# Mutating a nanobody against ribosomal protein uL24

The target was the bacterial large ribosomal subunit protein uL24: MRTMKIKTGDRVEVLAGKDRGKSGKVIQTFPPERRVVVEGLGRLTRHLRARGNQKGQLVTFWRPVDVSNVALLCPKCGKKTRVGAKTLDTGKRVRVCKKCHETI

The starting nanobody, numbered sequentially along its chain: QVQLVESGGGLVQAGGSLRLSCAASRSISNIVLMGWYRQAPGKQRELVADIDSGGSTDYADSVKGRFTIARDNAKNTAYLQMNSLKPEDTAVYYCNAYVLGPLLLSLWGQGTQVTVSS

The two are predicted to dock like this:
Amino acid sequence: MRTMKIKTGDRVEVLAGKDRGKSGKVIQTFPPERRVVVEGLGRLTRHLRARGNQKGQLVTFWRPVDVSNVALLCPKCGKKTRVGAKTLDTGKRVRVCKKCHETI
Amino acid sequence: QVQLVESGGGLVQAGGSLRLSCAASRSISNIVLMGWYRQAPGKQRELVADIDSGGSTDYADSVKGRFTIARDNAKNTAYLQMNSLKPEDTAVYYCNAYVLGPLLLSLWGQGTQVTVSS
């Protein structure tokens, strides 16, 4: 099973489709689906119906996107990058930027 | 408590058709995206098709023109019409739905076997 390396909190850039070139923060991940939700991208709207004394409302959410269609924006060098991994002397695995080689 | 109940799988000859159904076990008005993934033995699970609450659809390239996804919001049910079936469509098909809350909640069905014989 392939491990999904994009995590909540990462900034990513969309690589394909309508939102190509746009970026945002990953606010939710779905590893079995290999999808992420990027705040501000893939906007959808749904009407929620009224309940009790609360009025109906229009709710905006962001459609999950396939992780193959996004790239990490490295927090250290700012470049669009692939994510590598290394094992520290403590045995802990960490992510590394494949462009600047810093721990992410 | 909410479960997705899948039906409509089975054995069919190449060139044949099947229609899969997926319904939530309870009435849920906030399902915003429904669809199917499939997984063949030894392969990774892949998206087949999905449909959002507004009727927008997405399809894997391998099924475009042969499969049609539709949604009946009144019954909280999605349907996958699979035409012109090929042996490579053989897989377990899993229904997936996203429920809108403070964050999205993902739900999965138990899977239904589709087998296409040559």

All structures, and all gains or losses in binding, were computed rather than measured.

## 1. Y98W/L103R

Following Y98W/L103R, the target was predicted to be bound far worse than by the starting design. In the binder's CDR3, Y98 had packed on target F30 and P64, and L103 on target Q28. The mutant could not be placed reliably. Extra bulk at 98 or a positive charge facing an arginine-rich target might have been responsible.

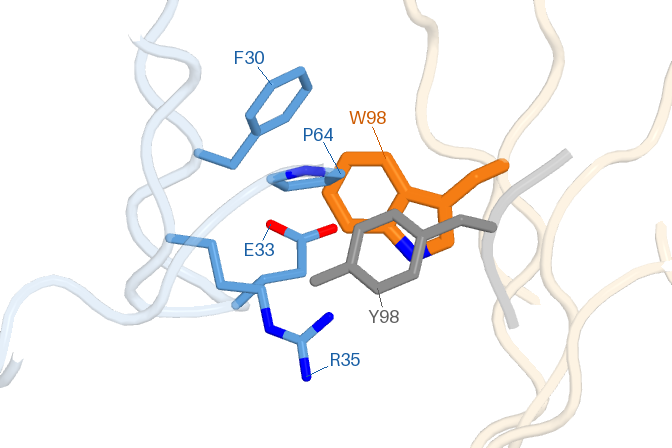
Y98W near target F30, E33, R35 and P64, with the old side chain gray, the new one orange and target residues blue. Dashes in these pictures mark polar contacts in a single prediction; the text follows the consensus of the predictions, so the two can differ.

## 2. L100P/L104K

The binder was altered by L100P/L104K, and its modelled grip loosened sharply. Both CDR3 leucines had covered hydrophobic target residues: L100 lay on V59 and F61, and L104 on F30 and P64, with a backbone hydrogen bond to Q28. No dependable pose emerged. Proline may have distorted the loop, or lysine may have been too polar for that patch.

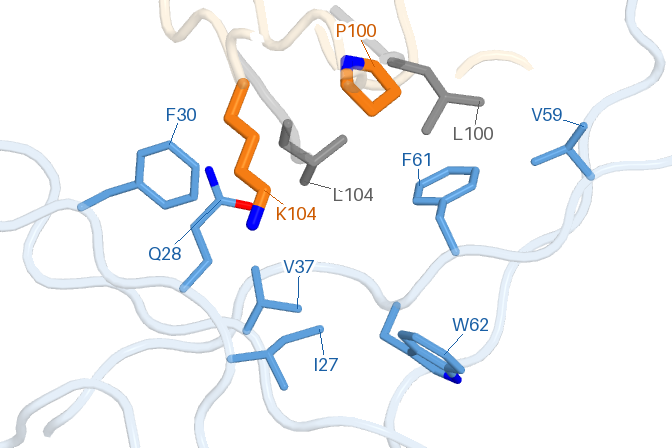
L100P/L104K laid onto the earlier pose, with target Q28, F30, V59, F61 and neighbors.

## 3. D52Y

Where D52Y was made, predicted affinity fell steeply. D52 in CDR2 had formed a salt bridge with target R63, and the mutant's position on the target was uncertain. A bulky, neutral ring cannot supply that charge pairing, which suggested that the acid mattered.

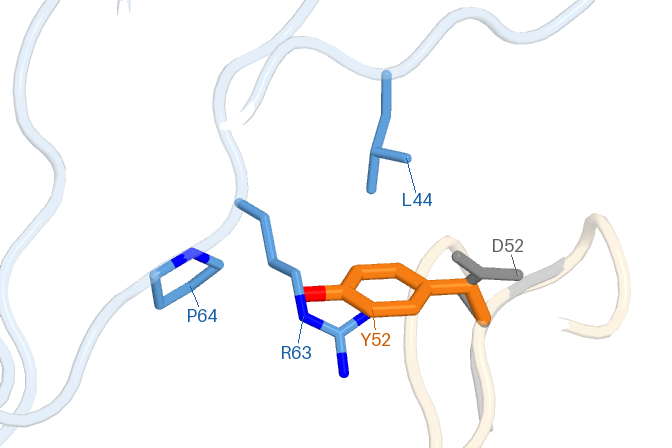
D52Y laid onto the earlier pose, beside target L44, R63 and P64.

## 4. Y98W

When Y98W was introduced alone, the computed verdict was impairment. The tyrosine's packing on target F30 and P64 gave way to an unresolved pose, perhaps because the larger indole fitted poorly. The loss was smaller than in mutant 1, implying that L103R had added harm there.

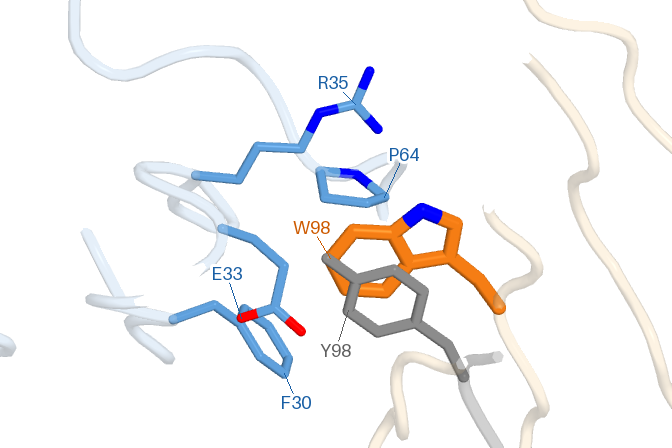
Y98W with target F30, E33, R35 and P64.

## 5. L33D/L103Y

Computed against the starting design, L33D/L103Y was strongly negative for binding. L33 in CDR1 had only grazed target R35, R63 and P64, while L103 had rested on target Q28. Although an acid near arginines might seem attractive, no convincing complex formed in the model, and the cause could not be assigned to either mutation.

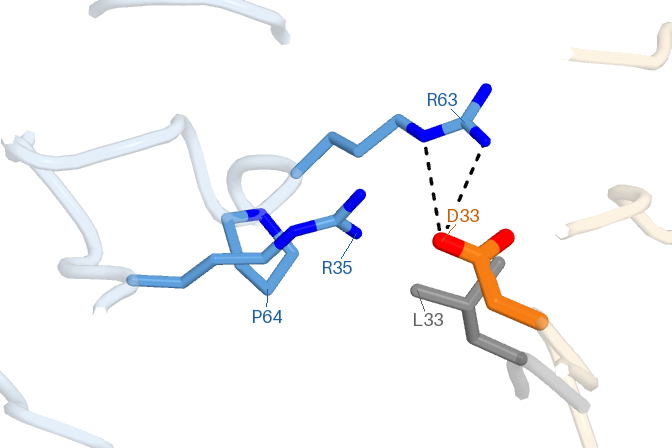
L33D near target R35, R63 and P64.

## 6. S29D/Y98F

Following S29D/Y98F, the target was predicted to be bound better, and this mutant became the best design so far. In CDR1, S29 had made a backbone hydrogen bond to target R46; D29 instead formed a salt bridge with target R51. F98 kept the packing on target F30 and P64 and extended it to E33 and R35.

In the framework, binder Y37 gained a hydrogen bond to the backbone of target E33, and binder Q44 packed on target M1. The new charge pair, a better-seated ring without its hydroxyl, or both could explain the gain.

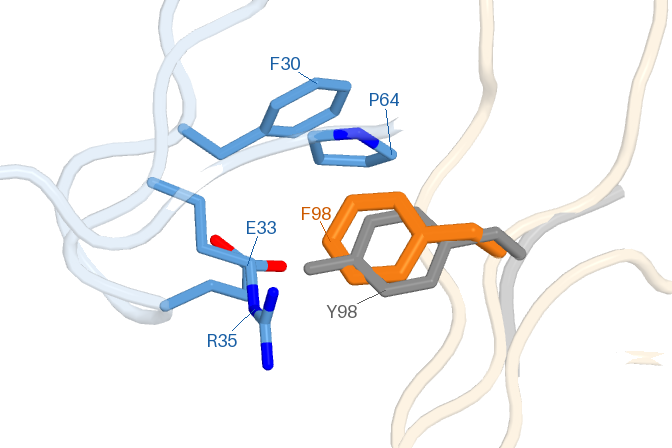
Y98F among target F30, E33, R35 and P64.

## 7. S53D

The binder was altered by S53D, and its predicted grip tightened. In the best design so far, S53 of CDR2 had made only marginal contact with target R46. D53 packed against that arginine and formed a salt bridge with it, plausibly putting an underused positive charge to work. The mutation was carried forward.

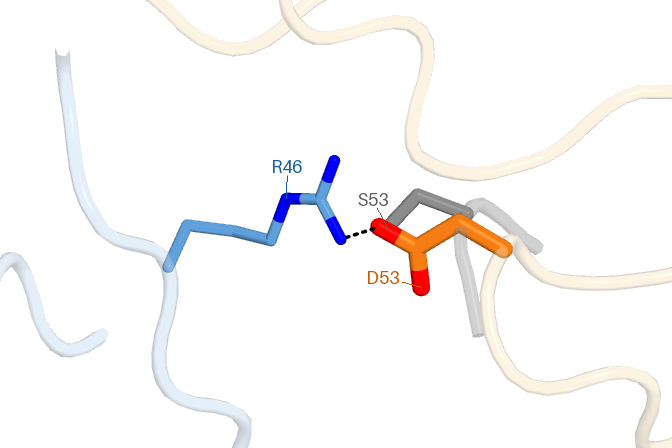
S53D beside target R46.

## 8. G101I/L103P

Where G101I/L103P was made, computed affinity climbed, and both CDR3 mutations were kept. Neither glycine nor isoleucine at 101 touched the target steadily. P103 retained the leucine's packing on target Q28 and added F61. Binder P102 gained contact with target V59, while D53 lost its packing on R46 but kept the salt bridge. Replacing glycine and adding proline could each have stiffened the loop in a useful shape, though their contributions were not separated.

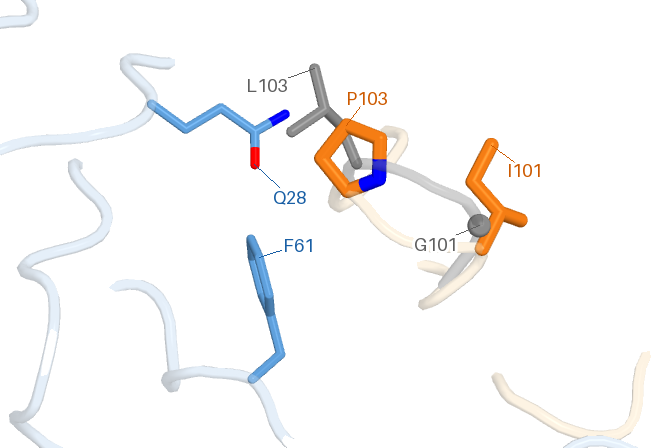
G101I/L103P with target Q28 and F61.

## 9. F98P

When F98P was introduced, the predicted verdict was severe impairment. F98 had lain against target F30, E33, R35 and P64, and the proline mutant found no credible pose. Proline removes both the aromatic surface and a backbone NH, so packing and the shape of the CDR3 base may both have suffered.

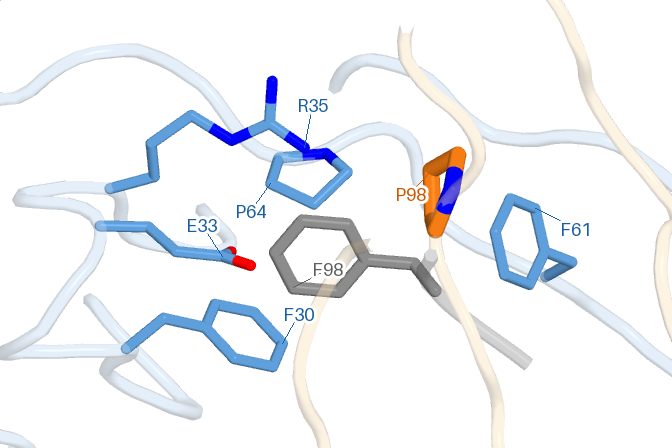
F98P with target F30, E33, R35, F61 and P64.

## 10. D29W

Computed against the best design so far, D29W was negative for binding. The salt bridge from D29, by now modelled with target R49, was replaced by tryptophan packing on target R51. This basic loop apparently favored an opposite charge over a large ring.

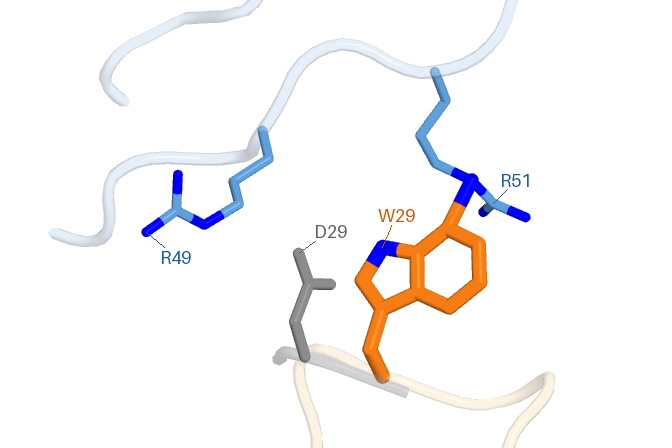
D29W near target R49 and R51.

## 11. S106K

Following S106K, the target was predicted to be bound far worse. S106 in CDR3 had packed on target F30 and hydrogen-bonded to target E33. Lysine could in principle pair with that glutamate, but the mutant had no trustworthy pose. Its long side chain may not have fitted where serine did.

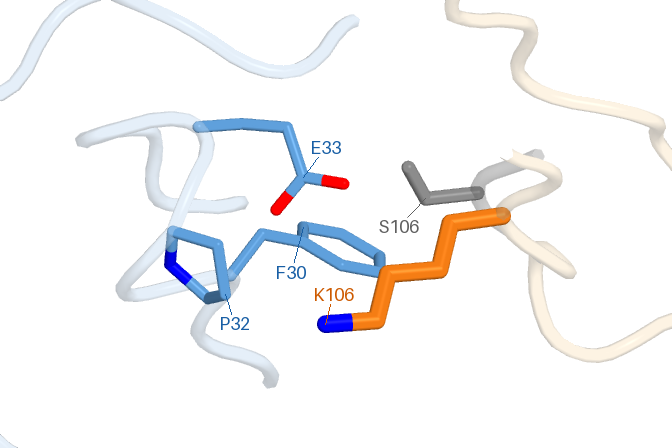
S106K beside target F30, P32 and E33.

## 12. P102R

The binder was altered by P102R, and its modelled grip loosened. P102 in CDR3 had packed on target L48 and V59, whereas arginine only brushed V59. A flexible, charged side chain was probably a poor substitute for a compact ring against these aliphatic residues.

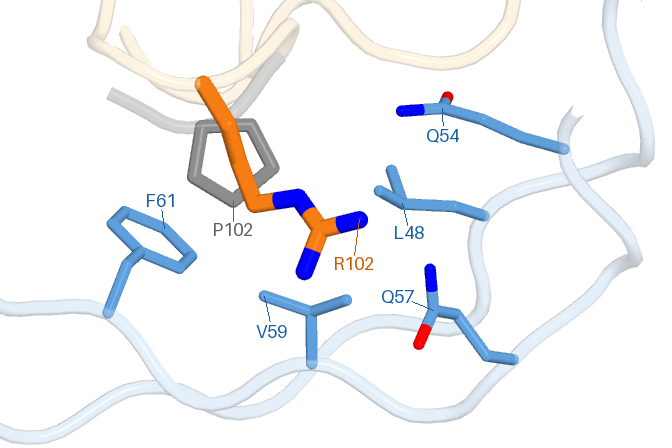
P102R with target L48, Q54, Q57, V59 and F61.

## 13. D53Y/P103Y

Where D53Y/P103Y was made, predicted affinity dropped sharply. Y53 packed on target R46 and hydrogen-bonded to the backbone of target T45, but the salt bridge was gone. Y103 held no lasting contact, giving up the proline's packing on target Q28 and F61. A new backbone hydrogen bond from binder D29 to R46, and packing of binder L100 on target L48, apparently did not compensate.

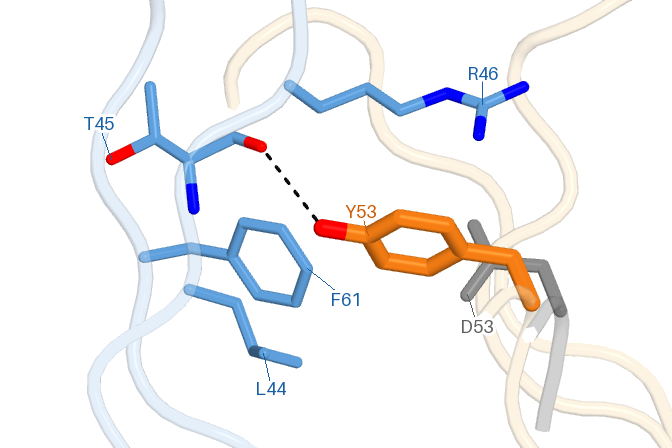
D53Y with target L44, T45, R46 and F61.

## 14. D53I/F98W

When D53I/F98W was introduced, the computed verdict was heavy impairment. I53 packed on target R46 without pairing with its charge, and W98 touched the same target residues as F98.

Elsewhere, binder L33, D52 and S106 gained packing on target R63, L44 and E33, respectively. However, CDR3 lost the contact of P102 with V59, that of S106 with F30, and the L104 backbone hydrogen bond to Q28. The missing salt bridge, a loop displaced by the larger ring, or both may have been at fault.

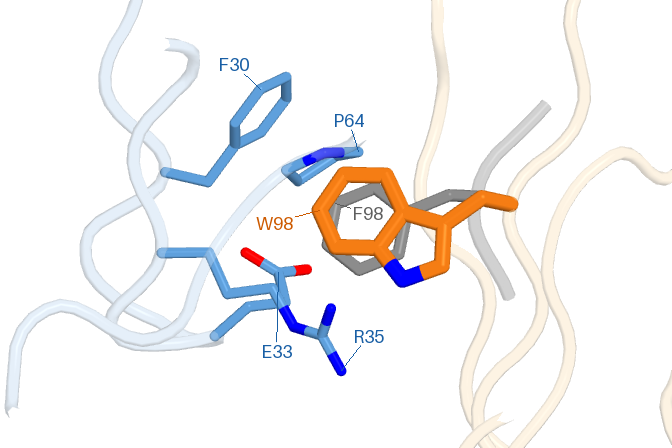
F98W among target F30, E33, R35 and P64.

## 15. D29W/P102L

Computed against the best design so far, D29W/P102L was strongly negative for binding. W29 traded the salt bridge with target R49 for packing on L48, R49 and R51. L102 kept target V59 but lost L48, which binder L100 now touched. The loss exceeded that of D29W alone, suggesting that proline at 102 offered shape or rigidity that hydrophobicity could not replace.

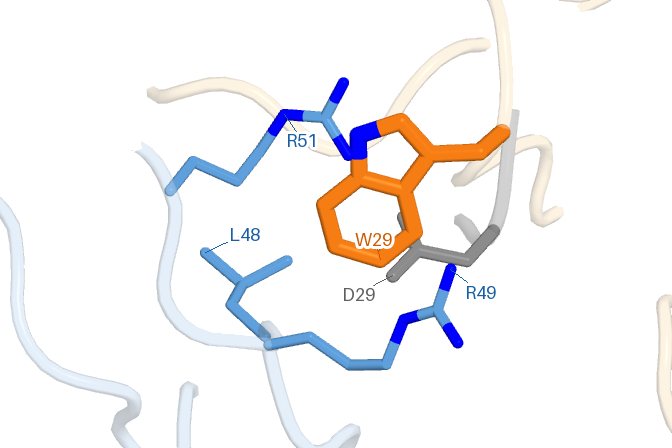
D29W with target L48, R49 and R51.

## 16. D50K

Following D50K, the target was predicted to be bound far worse. D50 in CDR2 had formed a salt bridge with target R35, which lysine scarcely reached. Binder Y37 also lost its hydrogen bond to R35, although binder L33 gained packing there. Reversing the charge probably turned attraction into repulsion and disturbed the neighboring bond.

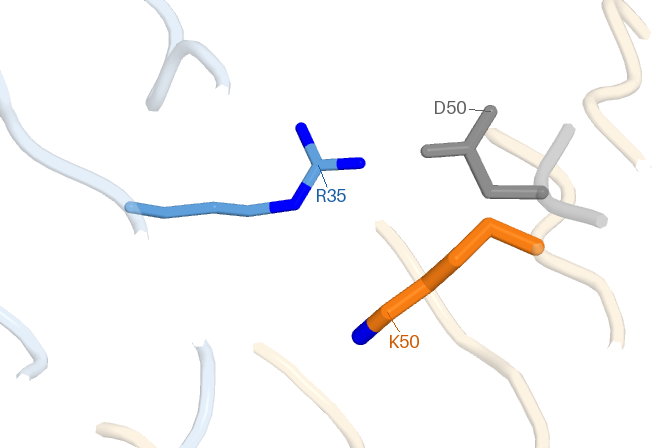
D50K beside target R35.

## 17. D53R/F98A

The binder was altered by D53R/F98A, and its predicted grip loosened greatly. Arginine put a like charge where D53 had paired with target R46, and alanine removed the ring that had packed on target F30, E33, R35 and P64. The model settled on no reliable arrangement, and either mutation could have been the cause.

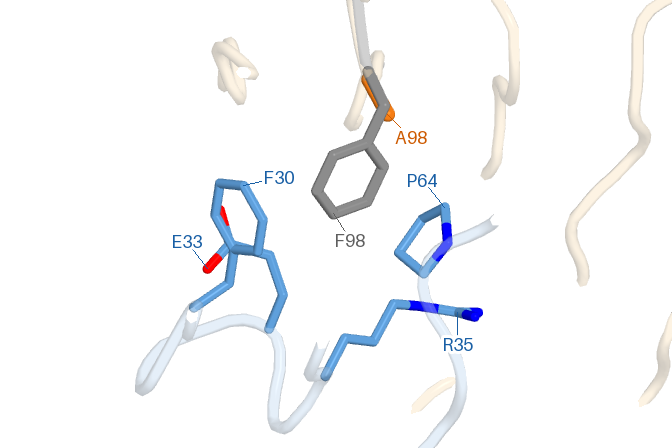
F98A laid onto the earlier pose, with target F30, E33, R35 and P64.

## 18. L104F

Where L104F was made, predicted affinity climbed, and the mutation was kept. Like the leucine, F104 in CDR3 packed on target F30, F61 and P64 and made a backbone hydrogen bond to Q28. Binder P102 gained packing on F61. Since the partners at 104 were unchanged, the contacts did not fully explain the gain; a broader ring may have filled this aromatic patch better.

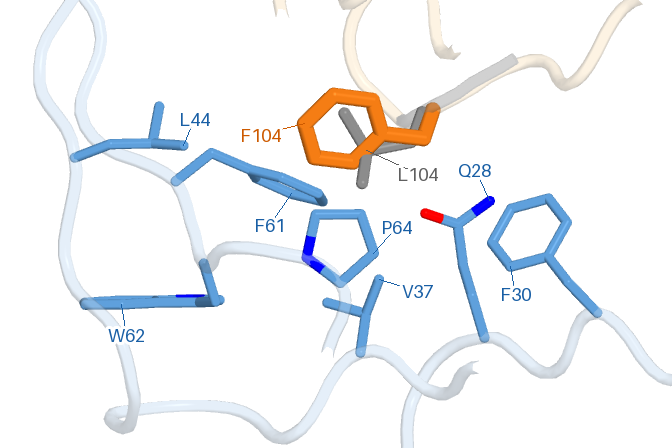
L104F with target Q28, F30, V37, L44, F61, W62 and P64.

## The final design

Mutant 18 was the best overall, carrying S29D/S53D/Y98F/G101I/L103P/L104F. It had a confidently modelled interface and was predicted to bind far better than the starting design.

Its sequence was: QVQLVESGGGLVQAGGSLRLSCAASRSIDNIVLMGWYRQAPGKQRELVADIDDGGSTDYADSVKGRFTIARDNAKNTAYLQMNSLKPEDTAVYYCNAFVLIPPFLSLWGQGTQVTVSS

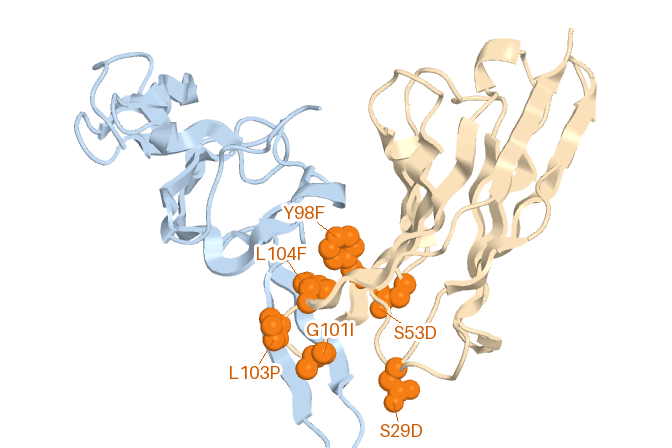
The final complex, with the target pale blue, the binder pale orange and side chains differing from the start as orange spheres.

## What the target wanted from a binder

The predictions favored acids facing the target's arginines: binder D50 with R35, D52 with R63 and D53 with R46. Aspartate also outperformed tryptophan at binder position 29, although its partner varied and it made no steady contact in the final complex.

They also favored a nonpolar CDR3 over target F30, F61 and P64, with phenylalanines at 98 and 104, leucine at 100 and prolines at 102 and 103. F98 and P103 each arrived alongside another mutation, so their individual benefits remained uncertain. Small, polar S106 and framework Y37 and W108 hydrogen-bonded to target E33, while framework Q44 engaged target R2.

The predictions argued against removing the CDR2 acids, placing tryptophan or a non-aromatic residue at 98, and replacing P102. Every mutant that introduced lysine or arginine was predicted to bind worse, even when the new charge lay beside target E33.